The target is Carrier domain-containing protein.

Target sequence: MERQAAPSSAPVSLGQEIAELWGEFLHCRIGPDDDFFTLGGNSLTGIKIIDRVAQDYGVQLSVRDFYLAQTPARVAELIEQGRAGA

Starting binder: SLSPEERRRAYLRRLKAYIEYNLPELEEWKAELEAGAEDPGGAPTAEEVKEMIEFLEKSVKEIEEALA

This is the structural model for those sequences.
Amino acid sequence: MERQAAPSSAPVSLGQEIAELWGEFLHCRIGPDDDFFTLGGNSLTGIKIIDRVAQDYGVQLSVRDFYLAQTPARVAELIEQGRAGA
Amino acid sequence: SLSPEERRRAYLRRLKAYIEYNLPELEEWKAELEAGAEDPGGAPTAEEVKEMIEFLEKSVKEIEEALA
């Protein structure tokens, strides 16, 4: 039924939003399935991203959960789970 | 409002505090992996967690020097 939401352009998924955030810190283009450490991420960058996620989405991720997620898409799933518990 | 330098120093203090808050969890995680725990799906090894800790410890020292 929802055919053309002309006022609402094709929205970016949360996973794509997180990938764009990662790209700000890693200075490269990142897709939602790209692995953090393969792209040159380090533990300091990870902590900065977790801090920014807390600011932008109101969800405090643990460092362990962040690194176990490995990709922006999985981090987005963690954020959605945290929002549901808010 | 804060000047640019005051904002940078406030950020560095917050970053240092957050690193220090997370270091004990990383040490526990490393210890669990060294004892034979397994993380699912290609999760970091104990050696990789050790490298994370070492990088963060170096980062704290650099932040402390910047704030000195």
């Amino acid at each position: 039924m929802e055919r053309q939401a002309a006022p609402s352009s094709a929205p970016v998924s949360l996973g794509q939003e997180i990938a764009e955030l990662w790209g700000e810190f890693l200075h490269c283009r990142i897709g939602p399935d790209d692995d953090f450490f393969t792209l040159g991420g380090n533990s300091l960058t990870g902590i900065k991203i977790i801090d920014r996620v807390a600011q932008d989405y109101g969800v405090q991720l643990s460092v362990r959960d962040f690194y176990l997620a490995q990709t922006p898409a999985r981090v987005a799933e963690l954020i959605e789970q945290g929002r549901a518990g808010a | 409002s804060l000047s640019p330098e005051e904002r940078r120093r406030a950020y560095l203090r917050r970053l240092k505090a957050y690193i220090e808050y997370n270091l004990p969890e990383l040490e526990e995680w490393k210890a669990e992996l060294e004892a034979g725990a397994e993380d699912p799906g290609g999760a970091p090894t104990a050696e990789e967690v050790k490298e994370m800790i070492e990088f963060l410890e170096k980062s704290v020292k650099e932040i402390e020097e910047a704030l000195a």

All the structures and binding outcomes here are computed predictions, not measurements.

## Design 1: Leu56 to Thr

Does mutating the binder's Leu56 to Thr reduce affinity?

Result: Yes, predicted affinity falls, so the starting binder remains the running best. Leucine rests against the target's Ser43, Leu44 and Ile47, while threonine only grazes Val63 and Tyr67. It is probably too short and polar for that largely hydrophobic patch.

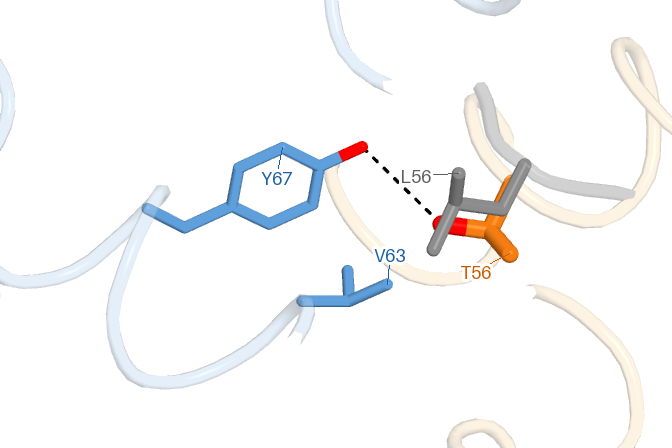
Leu56 to Thr overlaid near target Val63 and Tyr67, with the old side chain gray, the new orange and target residues blue. Here and below, any dashes link polar atoms that lie close in one sampled model; only those that persist from model to model count as bonds in the text.

## Design 2: Positions 18, 29 and 52

Which binds more strongly, the running best or a variant with Tyr18 to Val, Trp29 to Arg and Met52 to Leu?

Result: The running best, by a wide predicted margin. The variant cannot be placed reliably. Trp29 had covered the target's Arg64, Tyr67 and Leu68, and Met52 its Phe37, Ser43 and Tyr67. Disturbing that packing could be costly, though no mutation can be blamed alone.

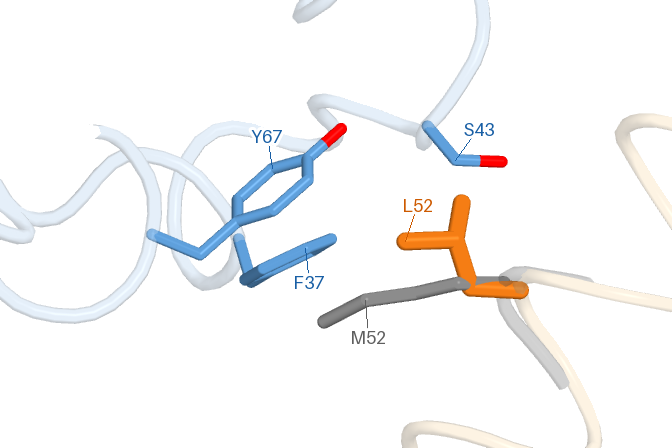
Met52 to Leu on the earlier pose, beside target Phe37, Ser43 and Tyr67.

## Design 3: Positions 22, 39 and 42

What is the net effect of Asn22 to Val, Asp39 to Phe and Gly42 to Thr?

Result: Essentially none on predicted binding, and the mutations are dropped. Val22 reaches the target's Ile47 as well as Val63, Phe39 meets Leu68 as aspartate did, and Thr42 hardly engages. Binder Tyr18 loses packing against target Gln60, perhaps offsetting any gain.

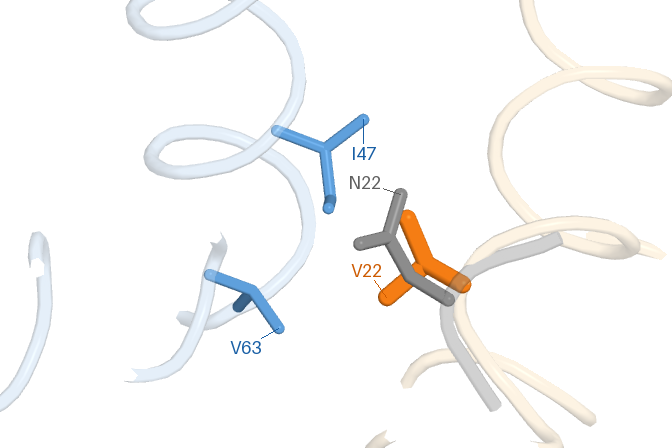
Asn22 to Val beside target Ile47 and Val63.

## Design 4: Positions 26, 29 and 42

Is combining Leu26 to Glu, Trp29 to Tyr and Gly42 to His a downgrade?

Result: Yes, a predicted downgrade. The binder shifts, and Glu26 trades the target's Val63 for a salt bridge to Arg64, while binder Glu32 loses its own. Tyr29 misses target Tyr67 and Leu68, suggesting that a relocated charge pair cannot replace hydrophobic coverage.

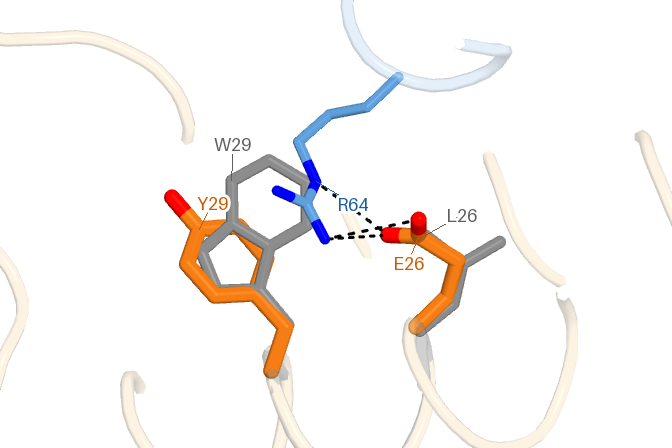
Trp29 to Tyr and Leu26 to Glu overlaid near target Arg64.

## Design 5: Positions 14, 18 and 39

Do Arg14 to Tyr, Tyr18 to Leu and Asp39 to Ile reduce affinity?

Result: No, predicted affinity rises, making this the running best. Tyr14 replaces a salt bridge to the target's Asp51 with a hydrogen bond and packing. Leu18 leaves target Ile50 and Gln60 to sit against Ile47 and Asp51, while Ile39 only brushes Leu68. Binder Glu25 gains a hydrogen bond to the target's Val63 backbone. The smaller leucine may seat the first helix better, but its contribution is not isolated.

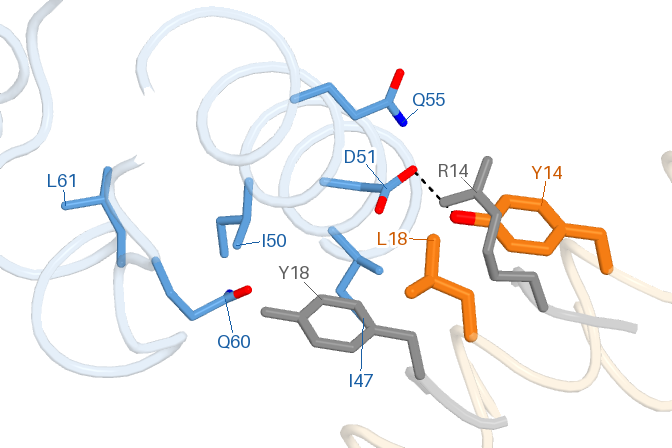
Tyr18 to Leu and Arg14 to Tyr near target Ile47, Ile50, Asp51 and Gln60.

## Design 6: Phe55 to Lys

Which binds more strongly, the Phe55 to Lys variant or the running best?

Result: Neither; they are predicted to be about equal, so phenylalanine stays. Its packing against the target's Asn42 and Leu44 fades to glancing contact, while binder Ser59 picks up Leu44. The ring appears dispensable.

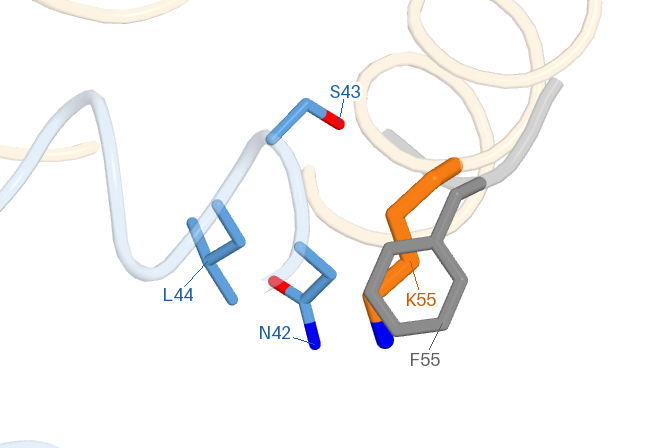
Phe55 to Lys beside target Asn42, Ser43 and Leu44.

## Design 7: Pro44 to Tyr

What does Pro44 to Tyr do to binding overall?

Result: No net change is predicted, and proline stays. Proline skims the target's Leu68, whereas tyrosine lies against Phe37, Tyr67 and Leu68 and hydrogen-bonds to the Tyr67 backbone. These richer contacts do not explain the flat outcome.

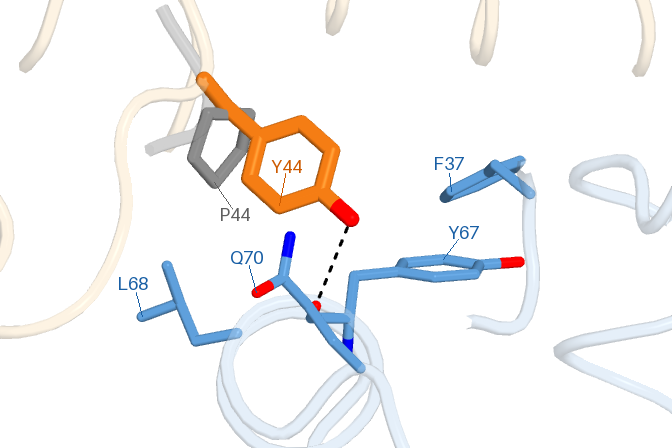
Pro44 to Tyr beside target Phe37, Tyr67 and Leu68.

## Design 8: Phe55 to Gln

Should Phe55 to Gln count as a downgrade?

Result: No, it is modelled as a lateral move and is not kept. Glutamine holds on to the target's Asn42 and exchanges Leu44 packing for hydrogen bonding to Ser43, apparently an even trade.

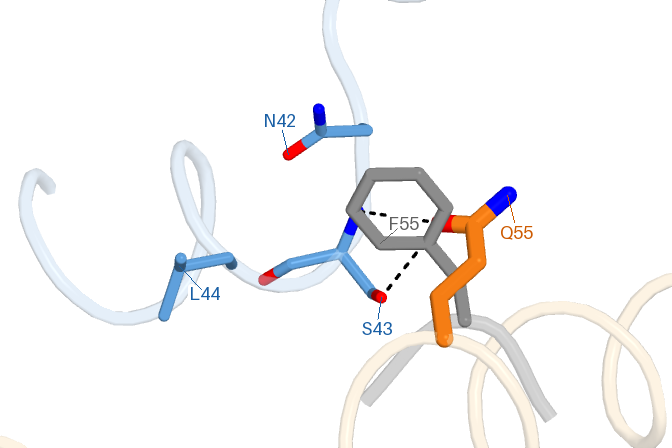
Phe55 to Gln beside target Asn42, Ser43 and Leu44.

## Design 9: Phe55 to Val

Does Phe55 to Val weaken binding?

Result: No, predicted affinity holds steady, and the running best stands. Valine keeps the target's Asn42 but gives up Leu44, which binder Ser59 now contacts. Bulk again seems unnecessary here.

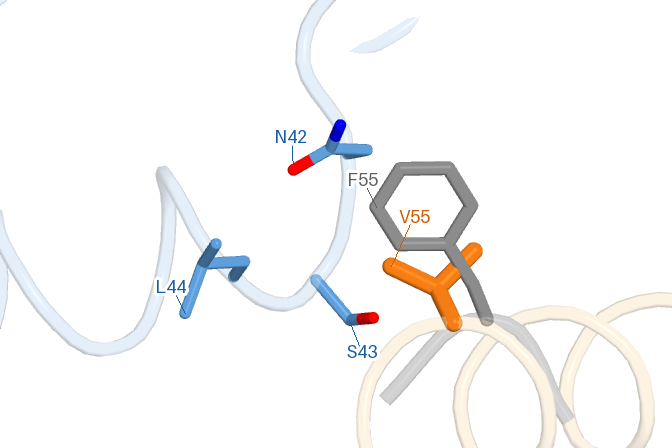
Phe55 to Val beside target Asn42, Ser43 and Leu44.

## Design 10: Thr45 to Ile

How does Thr45 to Ile rank against the running best?

Result: The variant is predicted to bind more strongly and becomes the running best. Threonine had no lasting contact, and isoleucine merely brushes the target's Tyr67. The benefit may be indirect: binder Glu48 gains a hydrogen bond to Tyr67, and binder Ile19 and Glu25 settle against target Ile47 and Ser62, although binder Leu15 and Leu56 lose some packing.

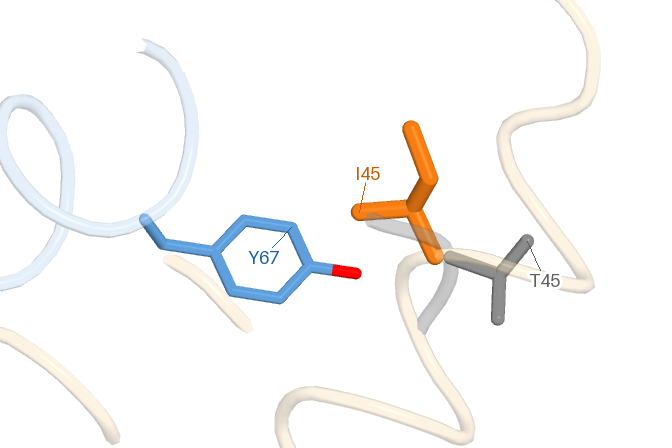
Thr45 to Ile beside target Tyr67.

## Design 11: Positions 15, 29 and 56

What is the net effect of Leu15 to Tyr, Trp29 to Tyr and Leu56 to Tyr?

Result: A large predicted loss, with no dependable binding arrangement. Leu15 had lain against the target's Lys48, and Leu56 against Ser43 and Leu44. Tyrosines may crowd those spots while covering less of target Tyr67 and Leu68 than tryptophan does.

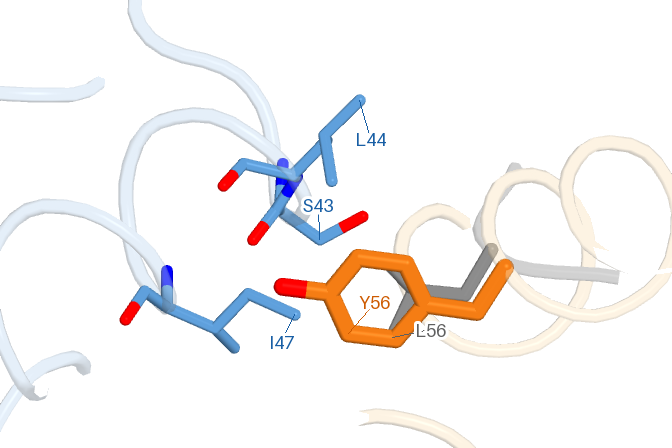
Leu56 to Tyr on the earlier pose, beside target Ser43, Leu44 and Ile47.

## Design 12: Positions 26, 29 and 48

Do Leu26 to Tyr, Trp29 to Ser and Glu48 to Lys amount to a downgrade?

Result: Yes, a steep predicted one, and the new contacts are uncertain. Serine removes the ring spanning the target's Arg64, Tyr67 and Leu68, and lysine replaces Tyr67's hydrogen-bond partner. Together with extra bulk near target Val63, this plausibly dismantles that side of the interface.

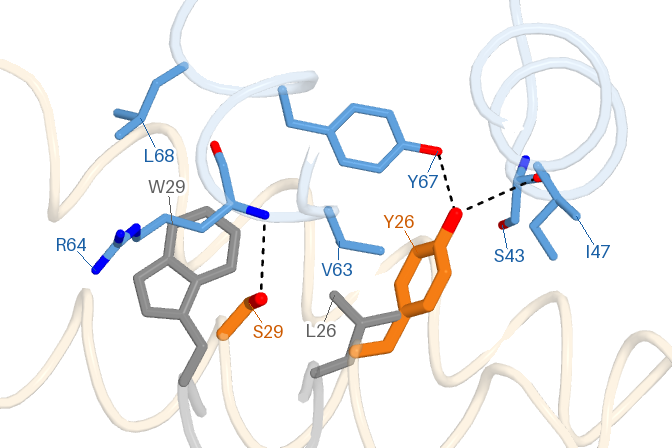
Leu26 to Tyr and Trp29 to Ser near target Val63, Arg64, Tyr67 and Leu68.

## Design 13: Positions 19, 25 and 26

Do Ile19 to Tyr, Glu25 to Tyr and Leu26 to Glu lower affinity?

Result: Yes, predicted affinity drops sharply, and no trustworthy pose emerges. Ile19 had touched the target's Leu44 and Ile47, and Leu26 its Val63. Glu25 had hydrogen-bonded to target Ser62 and the backbone of Val63 and Arg64. Bulky rings and a charge facing valine probably suit these sites poorly.

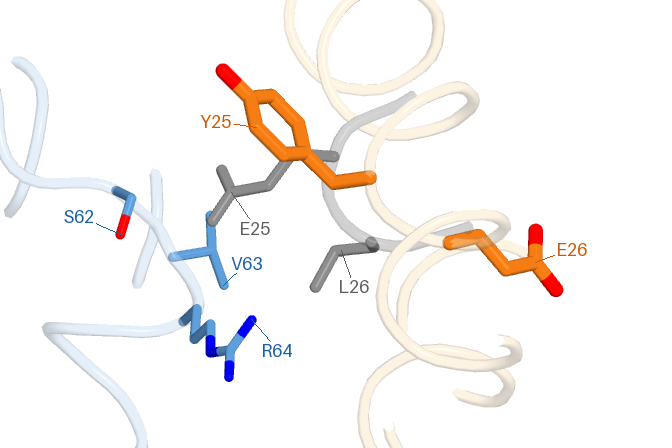
Glu25 to Tyr and Leu26 to Glu on the earlier pose, beside target Ser62, Val63 and Arg64.

## Design 14: Positions 14, 55 and 59

Which binds more strongly, the running best or a variant with Tyr14 to Arg, Phe55 to Glu and Ser59 to Thr?

Result: The running best is predicted to be stronger. Arg14 restores the salt bridge to the target's Asp51, Glu55 swaps target Leu44 for a hydrogen bond to Ser43, and Thr59 meets Leu44. Losses elsewhere may matter more: binder Glu25's bond to the target's Arg64 backbone, and binder Glu48's packing against Tyr67.

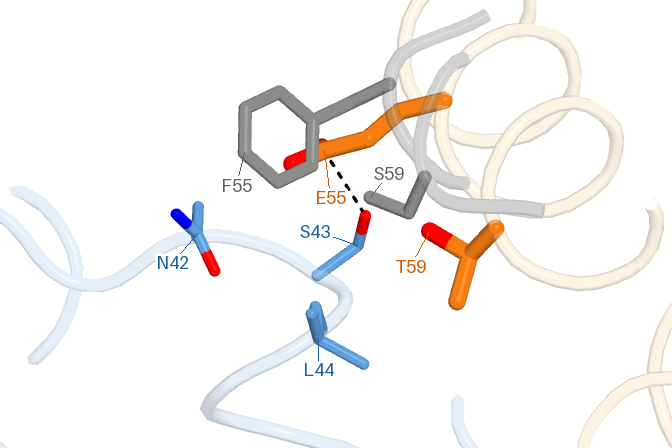
Phe55 to Glu and Ser59 to Thr beside target Asn42, Ser43 and Leu44.

## Design 15: Positions 14, 44 and 55

What is the net effect of Tyr14 to Arg, Pro44 to Tyr and Phe55 to Lys?

Result: A predicted gain, giving a new running best. Arg14 turns a hydrogen bond with the target's Asp51 into a salt bridge, Lys55 keeps target Leu44 but not Asn42, and Tyr44 makes no persistent contact. Binder Asn22 gains a hydrogen bond to the target's Val63 backbone. Tyr44 and Lys55 were each neutral earlier, and Arg14 also features in design 14, so the benefit seems to depend on context.

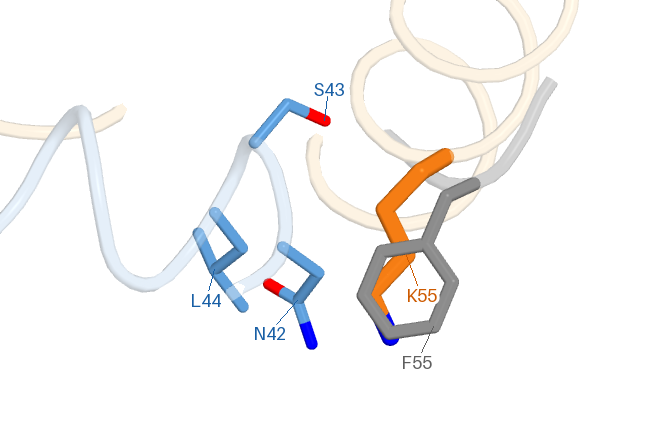
Phe55 to Lys beside target Asn42, Ser43 and Leu44.

## Design 16: Positions 15, 18 and 56

Is combining Leu15 to Asp, Leu18 to Arg and Leu56 to Met a step down?

Result: Yes, a large predicted one, leaving the binder's placement unresolved. Leu15 had rested against the target's Lys48, Leu18 against Ile47 and Asp51, and Leu56 against Ser43. The new charges look complementary on paper, but nonpolar packing probably matters more here.

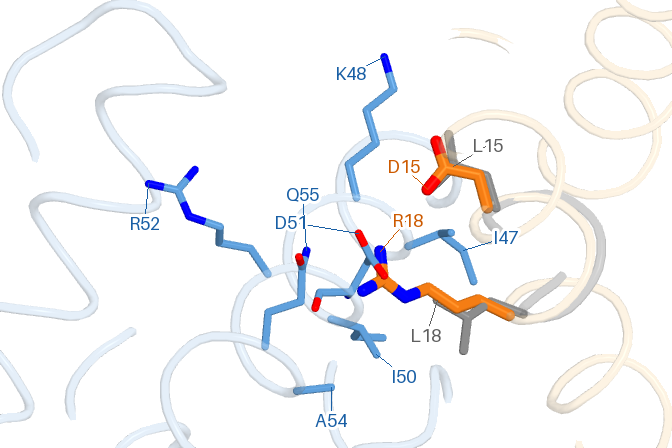
Leu18 to Arg and Leu15 to Asp on the earlier pose, near target Ile47, Lys48 and Asp51.

## What this target wants

Design 15 is the overall best, predicted to bind far better than the start, with a confidently modelled interface. It carries Tyr18 to Leu, Asp39 to Ile, Pro44 to Tyr, Thr45 to Ile and Phe55 to Lys.

Final binder: SLSPEERRRAYLRRLKALIEYNLPELEEWKAELEAGAEIPGGAYIAEEVKEMIEKLEKSVKEIEEALA

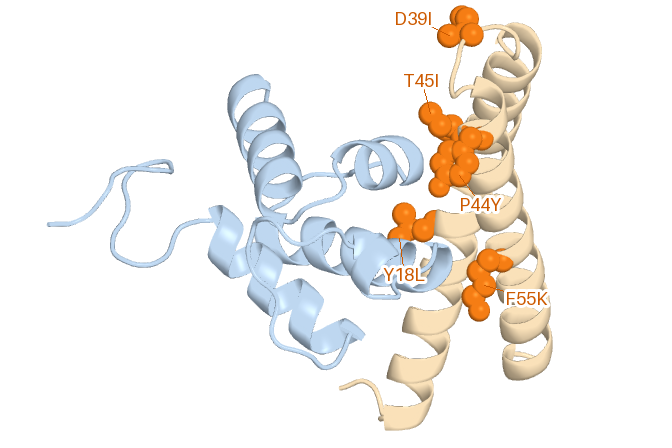
The final complex, with the target pale blue, the binder pale orange and side chains that differ from the start as orange spheres.

The predictions favor aliphatic side chains at binder positions 15, 18, 19 and 26, facing the target's Lys48, Ile47 and Val63, with Trp29 spread across Arg64, Tyr67 and Leu68. On the binder's second helix, they favor keeping Met52 and Leu56 beside target Ser43, and isoleucine at position 45.

Polar partners complete the modelled interface. Binder Arg14 and Glu32 form salt bridges with target Asp51 and Arg64, while binder Asn22, Glu25 and Glu48 hydrogen-bond to the target's Val63 backbone, Ser62 and Tyr67, respectively. Binder position 55 is forgiving, accepting Phe, Lys, Gln or Val.

The predictions disfavor threonine at position 56. They also argue against replacing Trp29, or putting charges or bulky rings into the aliphatic core, though that evidence comes from combined mutations.